Scientist: The target is a nucleotidyltransferase family protein from Alphaproteobacteria: MTSPHLRYSGLPAPDQEAALIAIVQASPVLMRTFEAARALDLPDWWIVSGAIYNQVWNHLTGRPEMTGVKDIDLFYFDPDTSYEAEDAAIRRASACFAEVPPVEVRNQARVHLWYEQHFGQTYDPLTKTTDGIDNFVCQTHAVGMRLGPDGFEVYAPFGLEDIFAFRLTPNPVRDGRKTHMAKAARQSAVWPELEIVAWPD

The starting binder is a nanobody: QVQLQESGGGLVQPGGSLRLSCAASGFTFSATNMSWVRQAPGEGREWVSTISPNGGDTYYADSVKGRFTIARDNVKNTLYLLMDSLKSDDTAVYYCARYAGSDYGFDYWGQGTQVTVSS

Here is the predicted structure of the unmutated complex.
Amino acid sequence: MTSPHLRYSGLPAPDQEAALIAIVQASPVLMRTFEAARALDLPDWWIVSGAIYNQVWNHLTGRPEMTGVKDIDLFYFDPDTSYEAEDAAIRRASACFAEVPPVEVRNQARVHLWYEQHFGQTYDPLTKTTDGIDNFVCQTHAVGMRLGPDGFEVYAPFGLEDIFAFRLTPNPVRDGRKTHMAKAARQSAVWPELEIVAWPD
Amino acid sequence: QVQLQESGGGLVQPGGSLRLSCAASGFTFSATNMSWVRQAPGEGREWVSTISPNGGDTYYADSVKGRFTIARDNVKNTLYLLMDSLKSDDTAVYYCARYAGSDYGFDYWGQGTQVTVSS
């Protein structure tokens, strides 16, 4: 017997991708976001992480759209790593998004330039936006989408099963135990349906 | 290039108030989401509040909701945190920060300003 919120868990990957796209298409806030992001057309842009999986969980549990969403992450990749180039992209973006949660715009080519100072760990320079998604602390959170002329593209290096199974699975490629447990606790307060997989020893 | 300088901290009694300020330069402040983050002794950094570029959307941690108010002045390039009904648990260094994304946290920080709440 399958709980209603788990109705897409265990399905083949193409069916889960189709379900994800349908859930996003049913969200007016996300559709406004993707359409504005497409018009903005930053190089190698992706909407990533929370905006996507939070909406899946809200939809499947009958919660209001954007429950638990404090911002929307728009990642892009431009080899011009100057502060001025990123600041210009942020300015262009600030004029493009209306009636959506705050959109955070960040050049993934710059992550290695500030990451070590703030986290005490090296971070290899990325070569494209999706490389950064592979390094997210939680495998479940590692999802990105973009909207092109032929429709949506989905990038999910660990698949979509954990999202549809309501399972928070750690990604131990980097030292992220504290971050994982803190984020998992906060998310479980919003969606008690979530199962937390402990950080491996 | 990016510079964030906090001020306004100090020693205050429980139930008291403080206003923190953060002077920003080296980037387009008015186009940028800005946050306050705090760090108590021996603790990790805790997100406190975020404000949208035009100031129209504000967000607060549950621990401060109803007591703290974030504001910005885009003419003066200054971020504010108005702190009311202070408790001993609010004792921390408070940082002004630029957000880098939910899976990264913050890319630029100020040096911080100490807030101490004690009787």
């Amino acid at each position: 017997m399958t709980s209603p919120h788990l109705r897409y868990s265990g399905l083949p990957a193409p069916d889960q991708e189709a379900a994800l796209i349908a859930i996003v298409q049913a969200s007016p806030v996300l559709m406004r976001t993707f359409e504005a992001a497409r018009a903005l057309d930053l190089p190698d842009w992706w909407i990533v992480s929370g905006a996507i999986y939070n909406q899946v969980w809200n939809h499947l549990t009958g919660r209001p759209e954007m429950t638990g969403v404090k911002d929307i992450d728009l990642f892009y990749f431009d080899p011009d790593t100057s502060y001025e180039a990123e600041d210009a992209a942020i300015r262009r973006a600030s004029a493009c998004f209306a009636e959506v949660p705050p959109v955070e715009v960040r050049n993934q080519a710059r992550v290695h330039l500030w990451y070590e100072q703030h986290f005490g760990q090296t971070y290899d320079p990325l070569t494209k936006t999706t490389d950064g998604i592979d390094n997210f602390v939680c495998q479940t959170h590692a999802v990105g989408m973009r909207l092109g002329p032929d429709g949506f593209e989905v990038y999910a290096p660990f698949g979509l099963e954990d999202i549809f199974a309501f399972r928070l699975t750690p990604n131990p490629v980097r030292d992220g135990r504290k971050t994982h447990m803190a984020k998992a606790a906060r998310q479980s307060a919003v969606w008690p349906e979530l199962e937390i997989v402990a950080w491996p020893d | 290039q990016v510079q964030l300088q906090e001020s306004g901290g100090g020693l205050v009694q429980p139930g008291g108030s403080l206003r923190l300020s953060c002077a920003a330069s080296g980037f387009t402040f008015s186009a940028t989401n800005m946050s306050w983050v705090r760090q108590a002794p021996g603790e990790g950094r805790e997100w406190v509040s975020t404000i949208s570029p035009n100031g129209g959307d504000t967000y607060y941690a549950d621990s401060v909701k109803g007591r703290f108010t974030i504001a910005r002045d885009n003419v003066k390039n200054t971020l504010y945190l108005l702190m009311d009904s202070l408790k001993s648990d609010d004792t921390a260094v408070y940082y002004c920060a630029r957000y880098a994304g939910s899976d990264y946290g913050f890319d630029y920080w100020g040096q911080g300003t100490q807030v101490t709440v004690s009787s």

Where does it sit?

Colleague: On a largely helical surface with a few strands and loops. Its CDR1 lies by target Asp87 and Arg91, while CDR3 meets the target's charged Asp71, Asp73, Glu86, Glu104 and Arg106 and aromatic Phe75 and Trp114. Every structure and binding outcome here is computed, with nothing measured.

Scientist: The first step pairs p.Tyr99Asp with p.Ala100Ile in the binder's CDR3. What happens?

Colleague: Tyr99 contacts target Asp71, Glu104 and Arg106, and Ala100 rests against target Trp114. The pair is predicted to diminish binding. No reliable pose emerges, though aspartate may be repelled by its acidic neighbours.

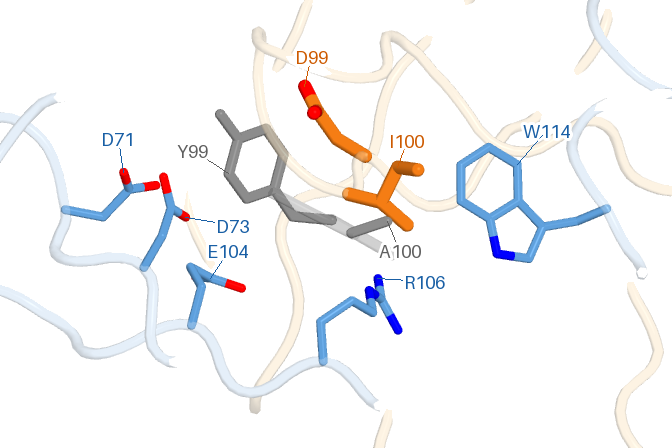
Replacements p.Tyr99Asp and p.Ala100Ile, old side chains gray and new orange, with target Asp71, Glu104, Arg106 and Trp114 in blue. These views use one predicted model apiece and draw its polar contacts as dashes; the discussion ignores those that don't recur across predictions.

Scientist: What about p.Arg98Phe with p.Phe106Leu, also in CDR3?

Colleague: Arg98 forms a salt bridge with target Glu86, while Phe106 grazes target Trp114 and His118. This step is expected to reduce affinity. The pose is uncertain; losing the bridge could matter, but neither replacement is isolated.

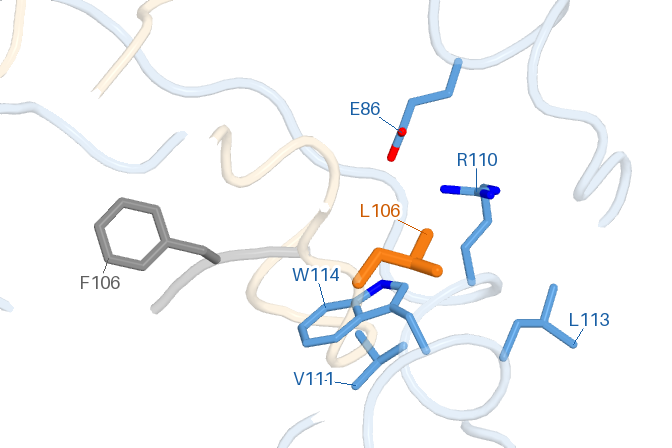
Replacement p.Phe106Leu, laid onto the earlier pose, near target Val111, Leu113 and Trp114.

Scientist: And p.Ala100Arg alone?

Colleague: Exchanging the methyl group beside target Trp114 is predicted to destabilize the complex. The binder cannot be placed reliably. Arginine may be too large, and target Arg106 could repel it.

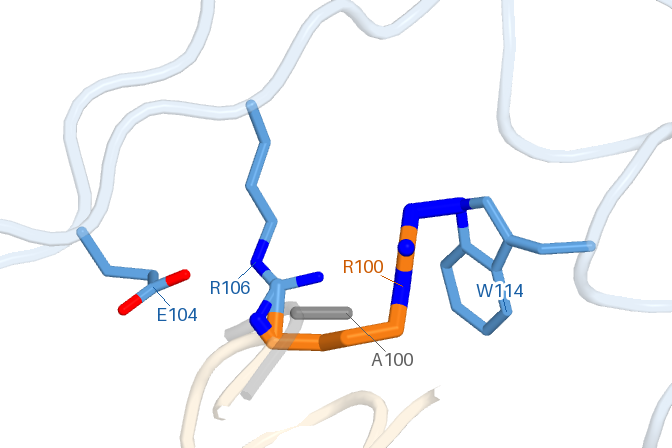
Replacement p.Ala100Arg with target Glu104, Arg106 and Trp114.

Scientist: How does p.Asp107Lys fare in CDR3?

Colleague: Asp107 makes a salt bridge to target Arg106, touches Trp114 and hydrogen-bonds to His118 through the backbone. The replacement is predicted to be damaging. There is no dependable pose, but reversing the charge presumably turns attraction into repulsion.

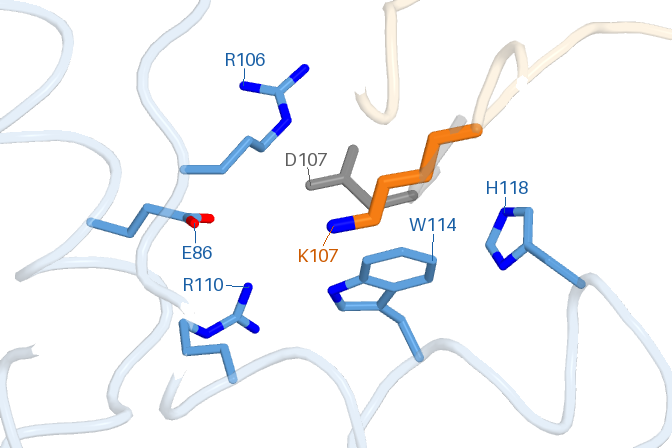
Replacement p.Asp107Lys with target Glu86, Arg106, Trp114 and His118.

Scientist: What does p.Ala31Leu do in CDR1?

Colleague: Ala31 hardly reaches target Ile90 and Ser94. Leucine is predicted to boost binding, making this the best design so far. It nestles against target Ile90, Arg91 and Ser94, probably burying helix surface that alanine leaves open.

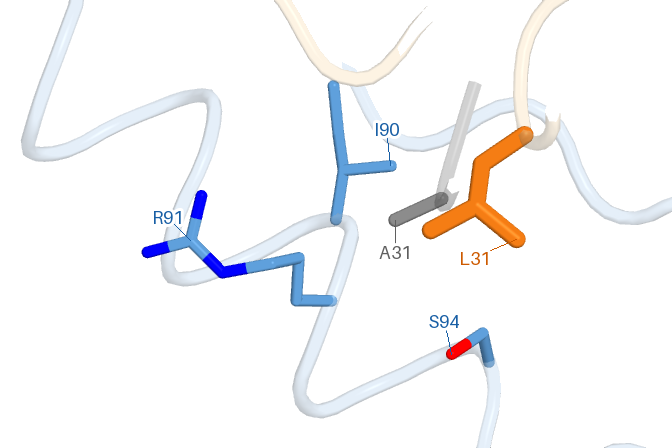
Replacement p.Ala31Leu with target Ile90, Arg91 and Ser94.

Scientist: With Leu31 carried forward, what about p.Ala100Leu?

Colleague: Ala100 still lies against target Trp114, and this replacement is expected to reduce affinity. Leucine touches target Arg106 as well as Trp114, but the binder shifts, and its Gln1 leaves target Tyr83. The added bulk seems to displace it.

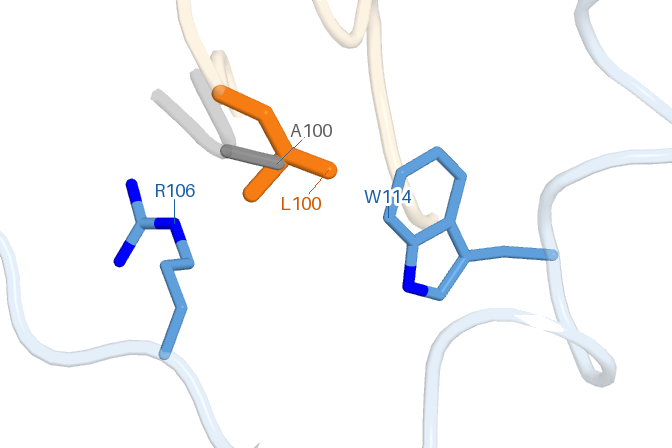
Replacement p.Ala100Leu with target Arg106 and Trp114.

Scientist: And p.Asn33Asp in CDR1?

Colleague: Asn33 hydrogen-bonds to target Glu104. Aspartate is predicted to destabilize the complex severely, and no trustworthy pose results. A hydrogen-bond donor becomes a negative charge, which likely repels the glutamate.

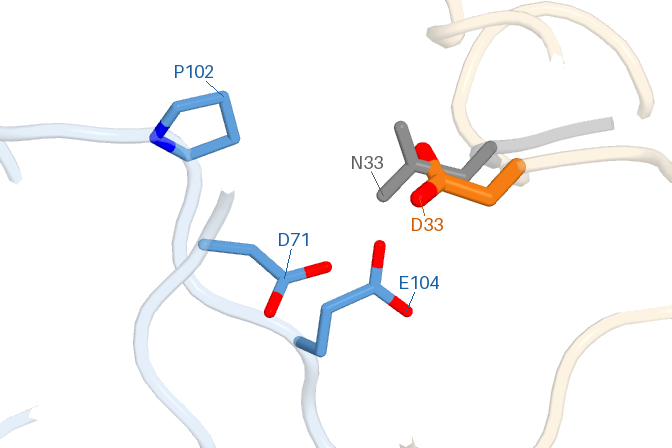
Replacement p.Asn33Asp with target Asp71, Pro102 and Glu104.

Scientist: What does p.Tyr99Asp do by itself?

Colleague: The ring lies against target Asp71 and Glu104, with a backbone hydrogen bond to Arg106. Binding is predicted to diminish sharply. The pose is unresolved, but stripping away the ring and putting an acid between acids plausibly explains it.

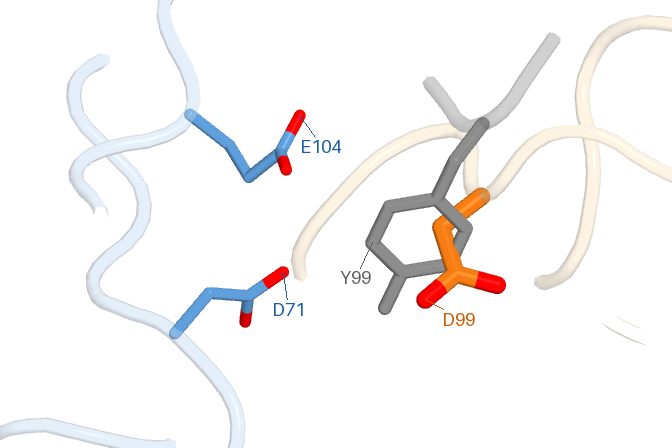
Replacement p.Tyr99Asp with target Asp71 and Glu104.

Scientist: How about p.Tyr59Trp in CDR2?

Colleague: Tyr59 leans on target Lys70. Tryptophan is predicted to be tolerated, with no real gain, so tyrosine stays. The new ring touches the same lysine, suggesting either aromatic serves.

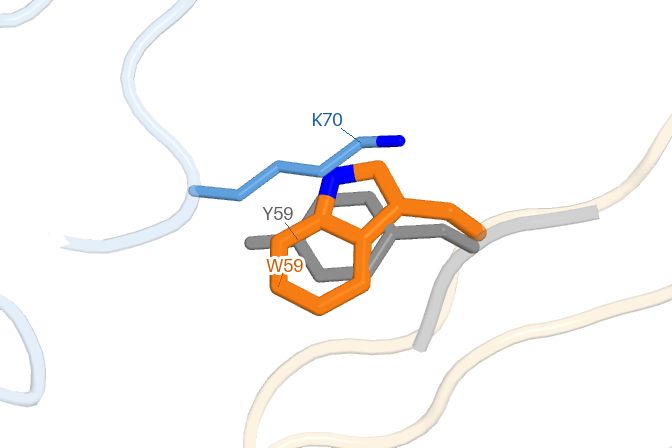
Replacement p.Tyr59Trp with target Lys70.

Scientist: And p.Tyr108Trp in CDR3?

Colleague: Tyr108 sits against target Tyr83 and hydrogen-bonds to target Arg110. Affinity is expected to stay about level, and tyrosine is kept. Tryptophan only skims those residues and target His118, so the contacts don't explain why it holds up.

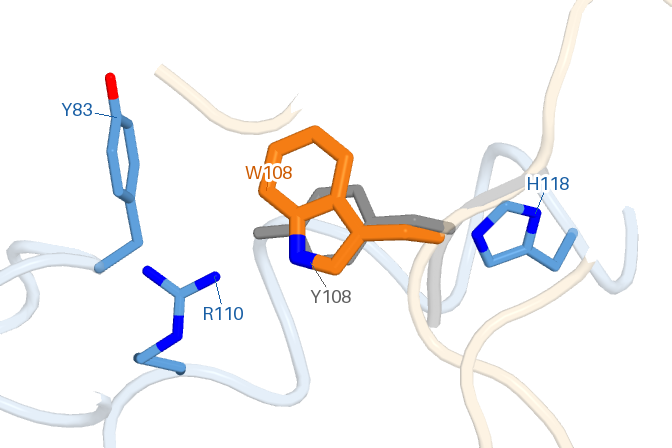
Replacement p.Tyr108Trp with target Tyr83, Arg110 and His118.

Scientist: What follows from p.Thr32Gln in CDR1?

Colleague: Thr32 only brushes target Arg106. Glutamine is predicted to stabilize the complex greatly, and joins Leu31 in the best design so far. It hydrogen-bonds to that arginine, probably because the longer side chain brings an amide oxygen within reach.

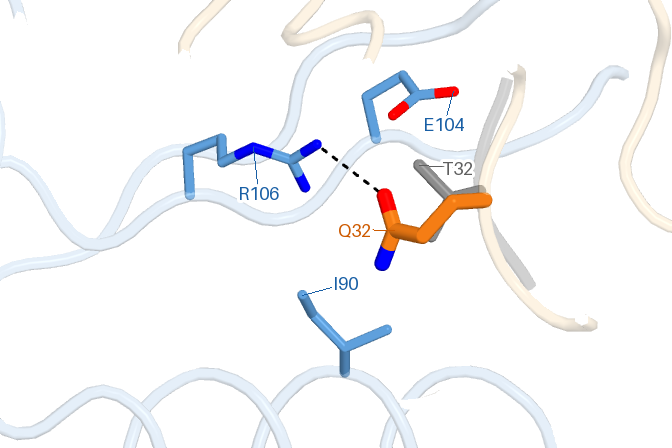
Replacement p.Thr32Gln with target Ile90, Glu104 and Arg106.

Scientist: The next step combines p.Phe27Asn in CDR1 with p.Tyr104Leu in CDR3. How does it go?

Colleague: Phe27 scarcely meets target Asp87. Tyr104 sits among target Phe75, Val111 and Trp114 and hydrogen-bonds to target Gln108. Together the replacements are predicted to be highly damaging. Leu104 keeps the hydrophobic contacts but lacks the hydrogen bond. Asn27 makes little contact, and neighbouring Thr28 loses its backbone bond to target Asp87. Either replacement could be responsible.

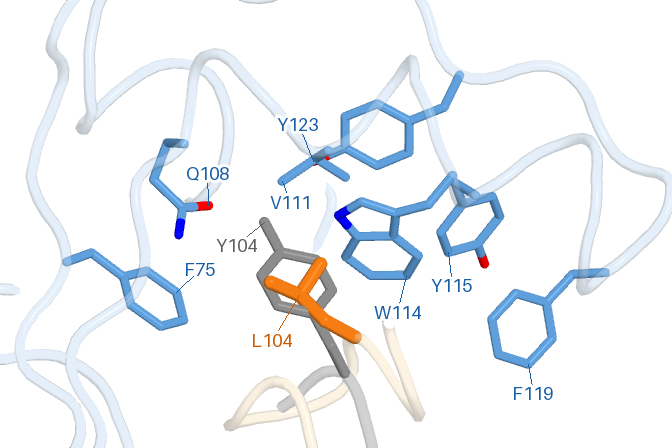
Replacement p.Tyr104Leu with target Phe75, Gln108, Val111 and Trp114.

Scientist: What about p.Tyr99Val?

Colleague: Here Tyr99 covers target Asp71 and Glu104, hydrogen-bonding to the former. Valine is expected to reduce affinity. Only the backbone bond to target Arg106 survives, which suggests the position needs tyrosine's reach and hydroxyl, beyond simply being uncharged.

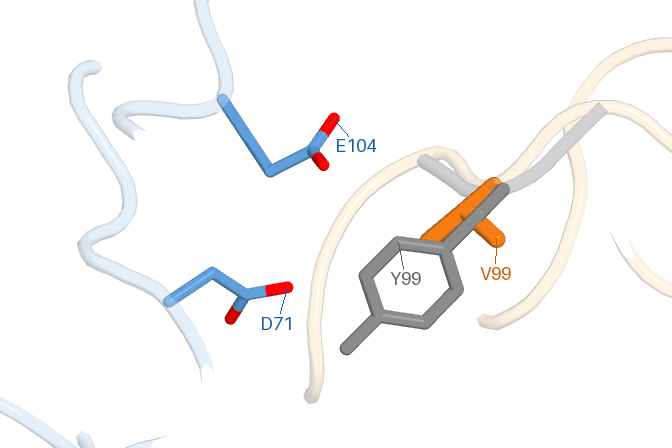
Replacement p.Tyr99Val with target Asp71 and Glu104.

Scientist: And p.Ala100Gln?

Colleague: Ala100 now lightly touches target Arg106. Glutamine is predicted to diminish binding greatly. It gains a backbone hydrogen bond to that arginine, but the pose moves and binder Gln32 loses its own bond there. Size again seems the likely problem.

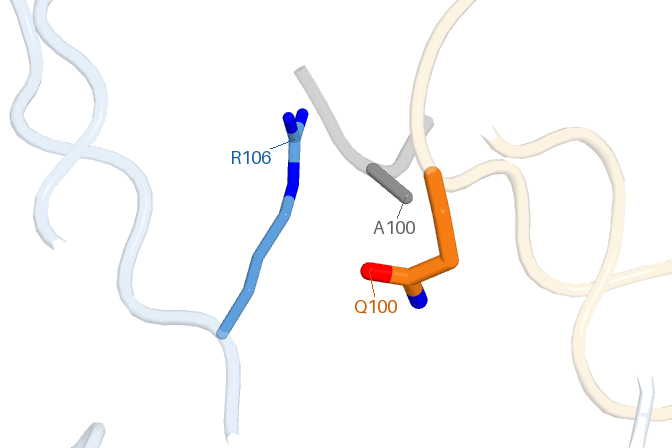
Replacement p.Ala100Gln with target Arg106.

Scientist: How do p.Asn33Thr and p.Asp103Gln fare together?

Colleague: Asn33 hydrogen-bonds to target Glu104. In CDR3, Asp103 bonds to target Ser49, touches Phe136 and forms a salt bridge with Lys183, while lying near the target's Asp73. The pair is expected to enhance affinity, and both enter the best design so far. Thr33 hardly contacts target Glu104. Gln103 gives up the bridge, keeps the Ser49 and Phe136 contacts and adds target Phe75. Relief of repulsion from Asp73 may help, though neither replacement can be credited alone.

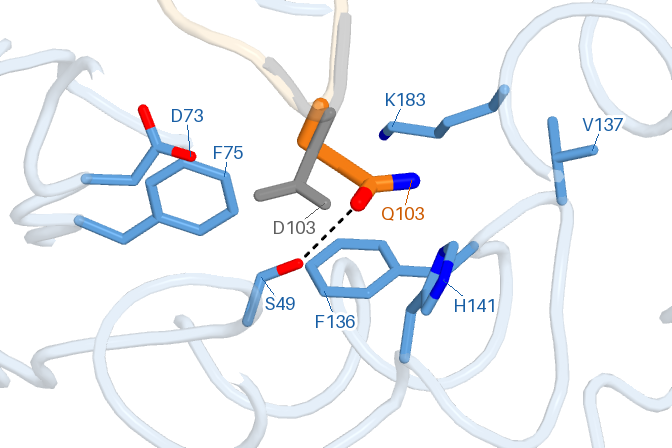
Replacement p.Asp103Gln with target Ser49, Asp73, Phe75, Phe136 and Lys183.

Scientist: From there, what does p.Asp107Met do?

Colleague: Asp107 still engages target Arg106, Trp114 and His118, close to the like charge of target Glu86. Methionine is predicted to destabilize the complex markedly. It rests against Arg106 and Trp114 without the salt bridge or the backbone bond to His118. Those apparently outweigh any repulsion it removes.

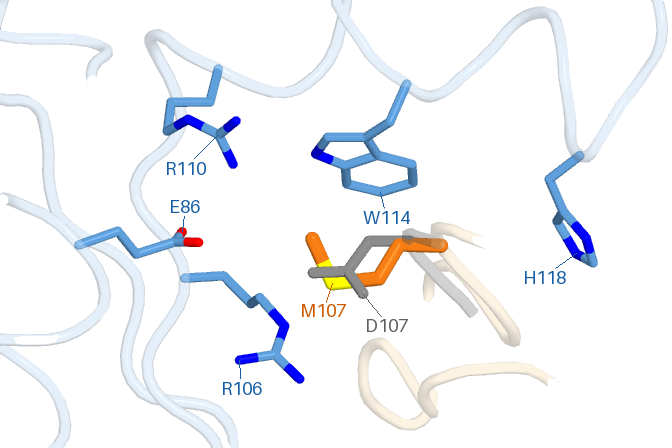
Replacement p.Asp107Met with target Glu86, Arg106, Trp114 and His118.

Scientist: And p.Asp107Glu?

Colleague: Starting from the same aspartate contacts, this is predicted to be very damaging. Glutamate keeps the bridge to target Arg106 but loses the backbone bond to His118. Binder Tyr108 also trades target Tyr83 and Arg110 for Gln117 and His118. The extra methylene seems to rearrange the loop, so length probably matters alongside charge.

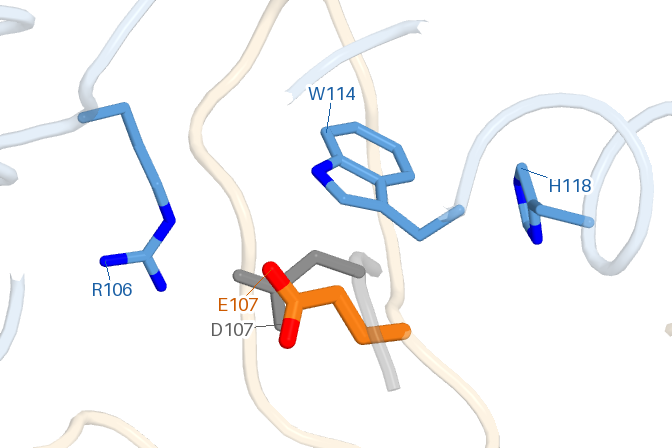
Replacement p.Asp107Glu with target Arg106, Trp114 and His118.

Scientist: What about p.Thr28Glu in CDR1 with p.Gly101Pro in CDR3?

Colleague: Thr28 hydrogen-bonds to target Asp87 and Arg91, while Gly101 skirts target Asp71, Asp73 and Glu104. This step is expected to reduce affinity substantially. Glu28 forms a salt bridge with target Arg91 and Pro101 meets target Glu104, but the pose shifts and binder Tyr99 loses its bond to Asp71. Proline may strain the loop, or glutamate may sit poorly beside Asp87; the two effects cannot be separated.

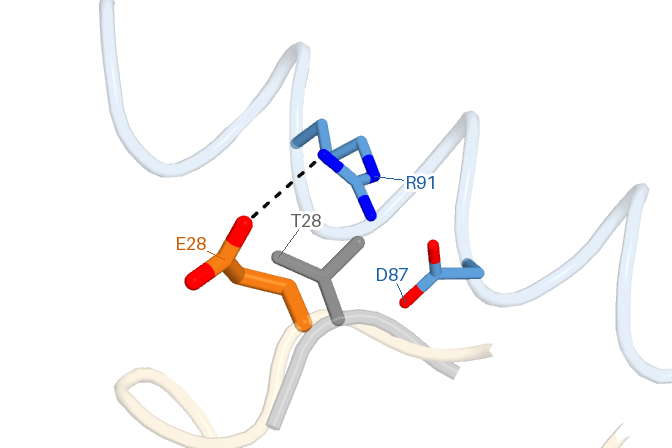
Replacement p.Thr28Glu with target Asp87 and Arg91.

Scientist: Which design ranks best overall?

Colleague: The one carrying p.Ala31Leu, p.Thr32Gln, p.Asn33Thr and p.Asp103Gln. It is predicted to bind far better than the start, with a confidently modelled interface. Its sequence is: QVQLQESGGGLVQPGGSLRLSCAASGFTFSLQTMSWVRQAPGEGREWVSTISPNGGDTYYADSVKGRFTIARDNVKNTLYLLMDSLKSDDTAVYYCARYAGSQYGFDYWGQGTQVTVSS

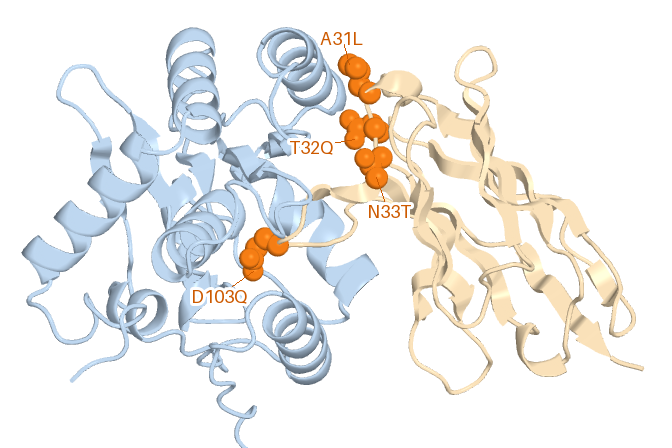
The whole final complex, target pale blue and binder pale orange, with side chains that differ from the start as orange spheres.

Scientist: So what does this target want from a binder?

Colleague: The predictions favor surrounding target Arg106 with polar partners: the binder's Gln32 amide, Tyr99 backbone and short, acidic Asp107. They favor leucine at binder position 31 against the helix, tyrosine at 99 over the acidic patch, and a small alanine at 100.

Evidence from paired replacements is less direct, but supports neutral Thr33 with Gln103, and keeping Thr28 for hydrogen bonds, Arg98 for its salt bridge, a flexible Gly101 and Tyr104 among the target's aromatics. Binder positions 59 and 108 accept tyrosine or tryptophan. The predictions disfavor aspartate at 33 or 99, added bulk at 100, and changing either charge or length at 107.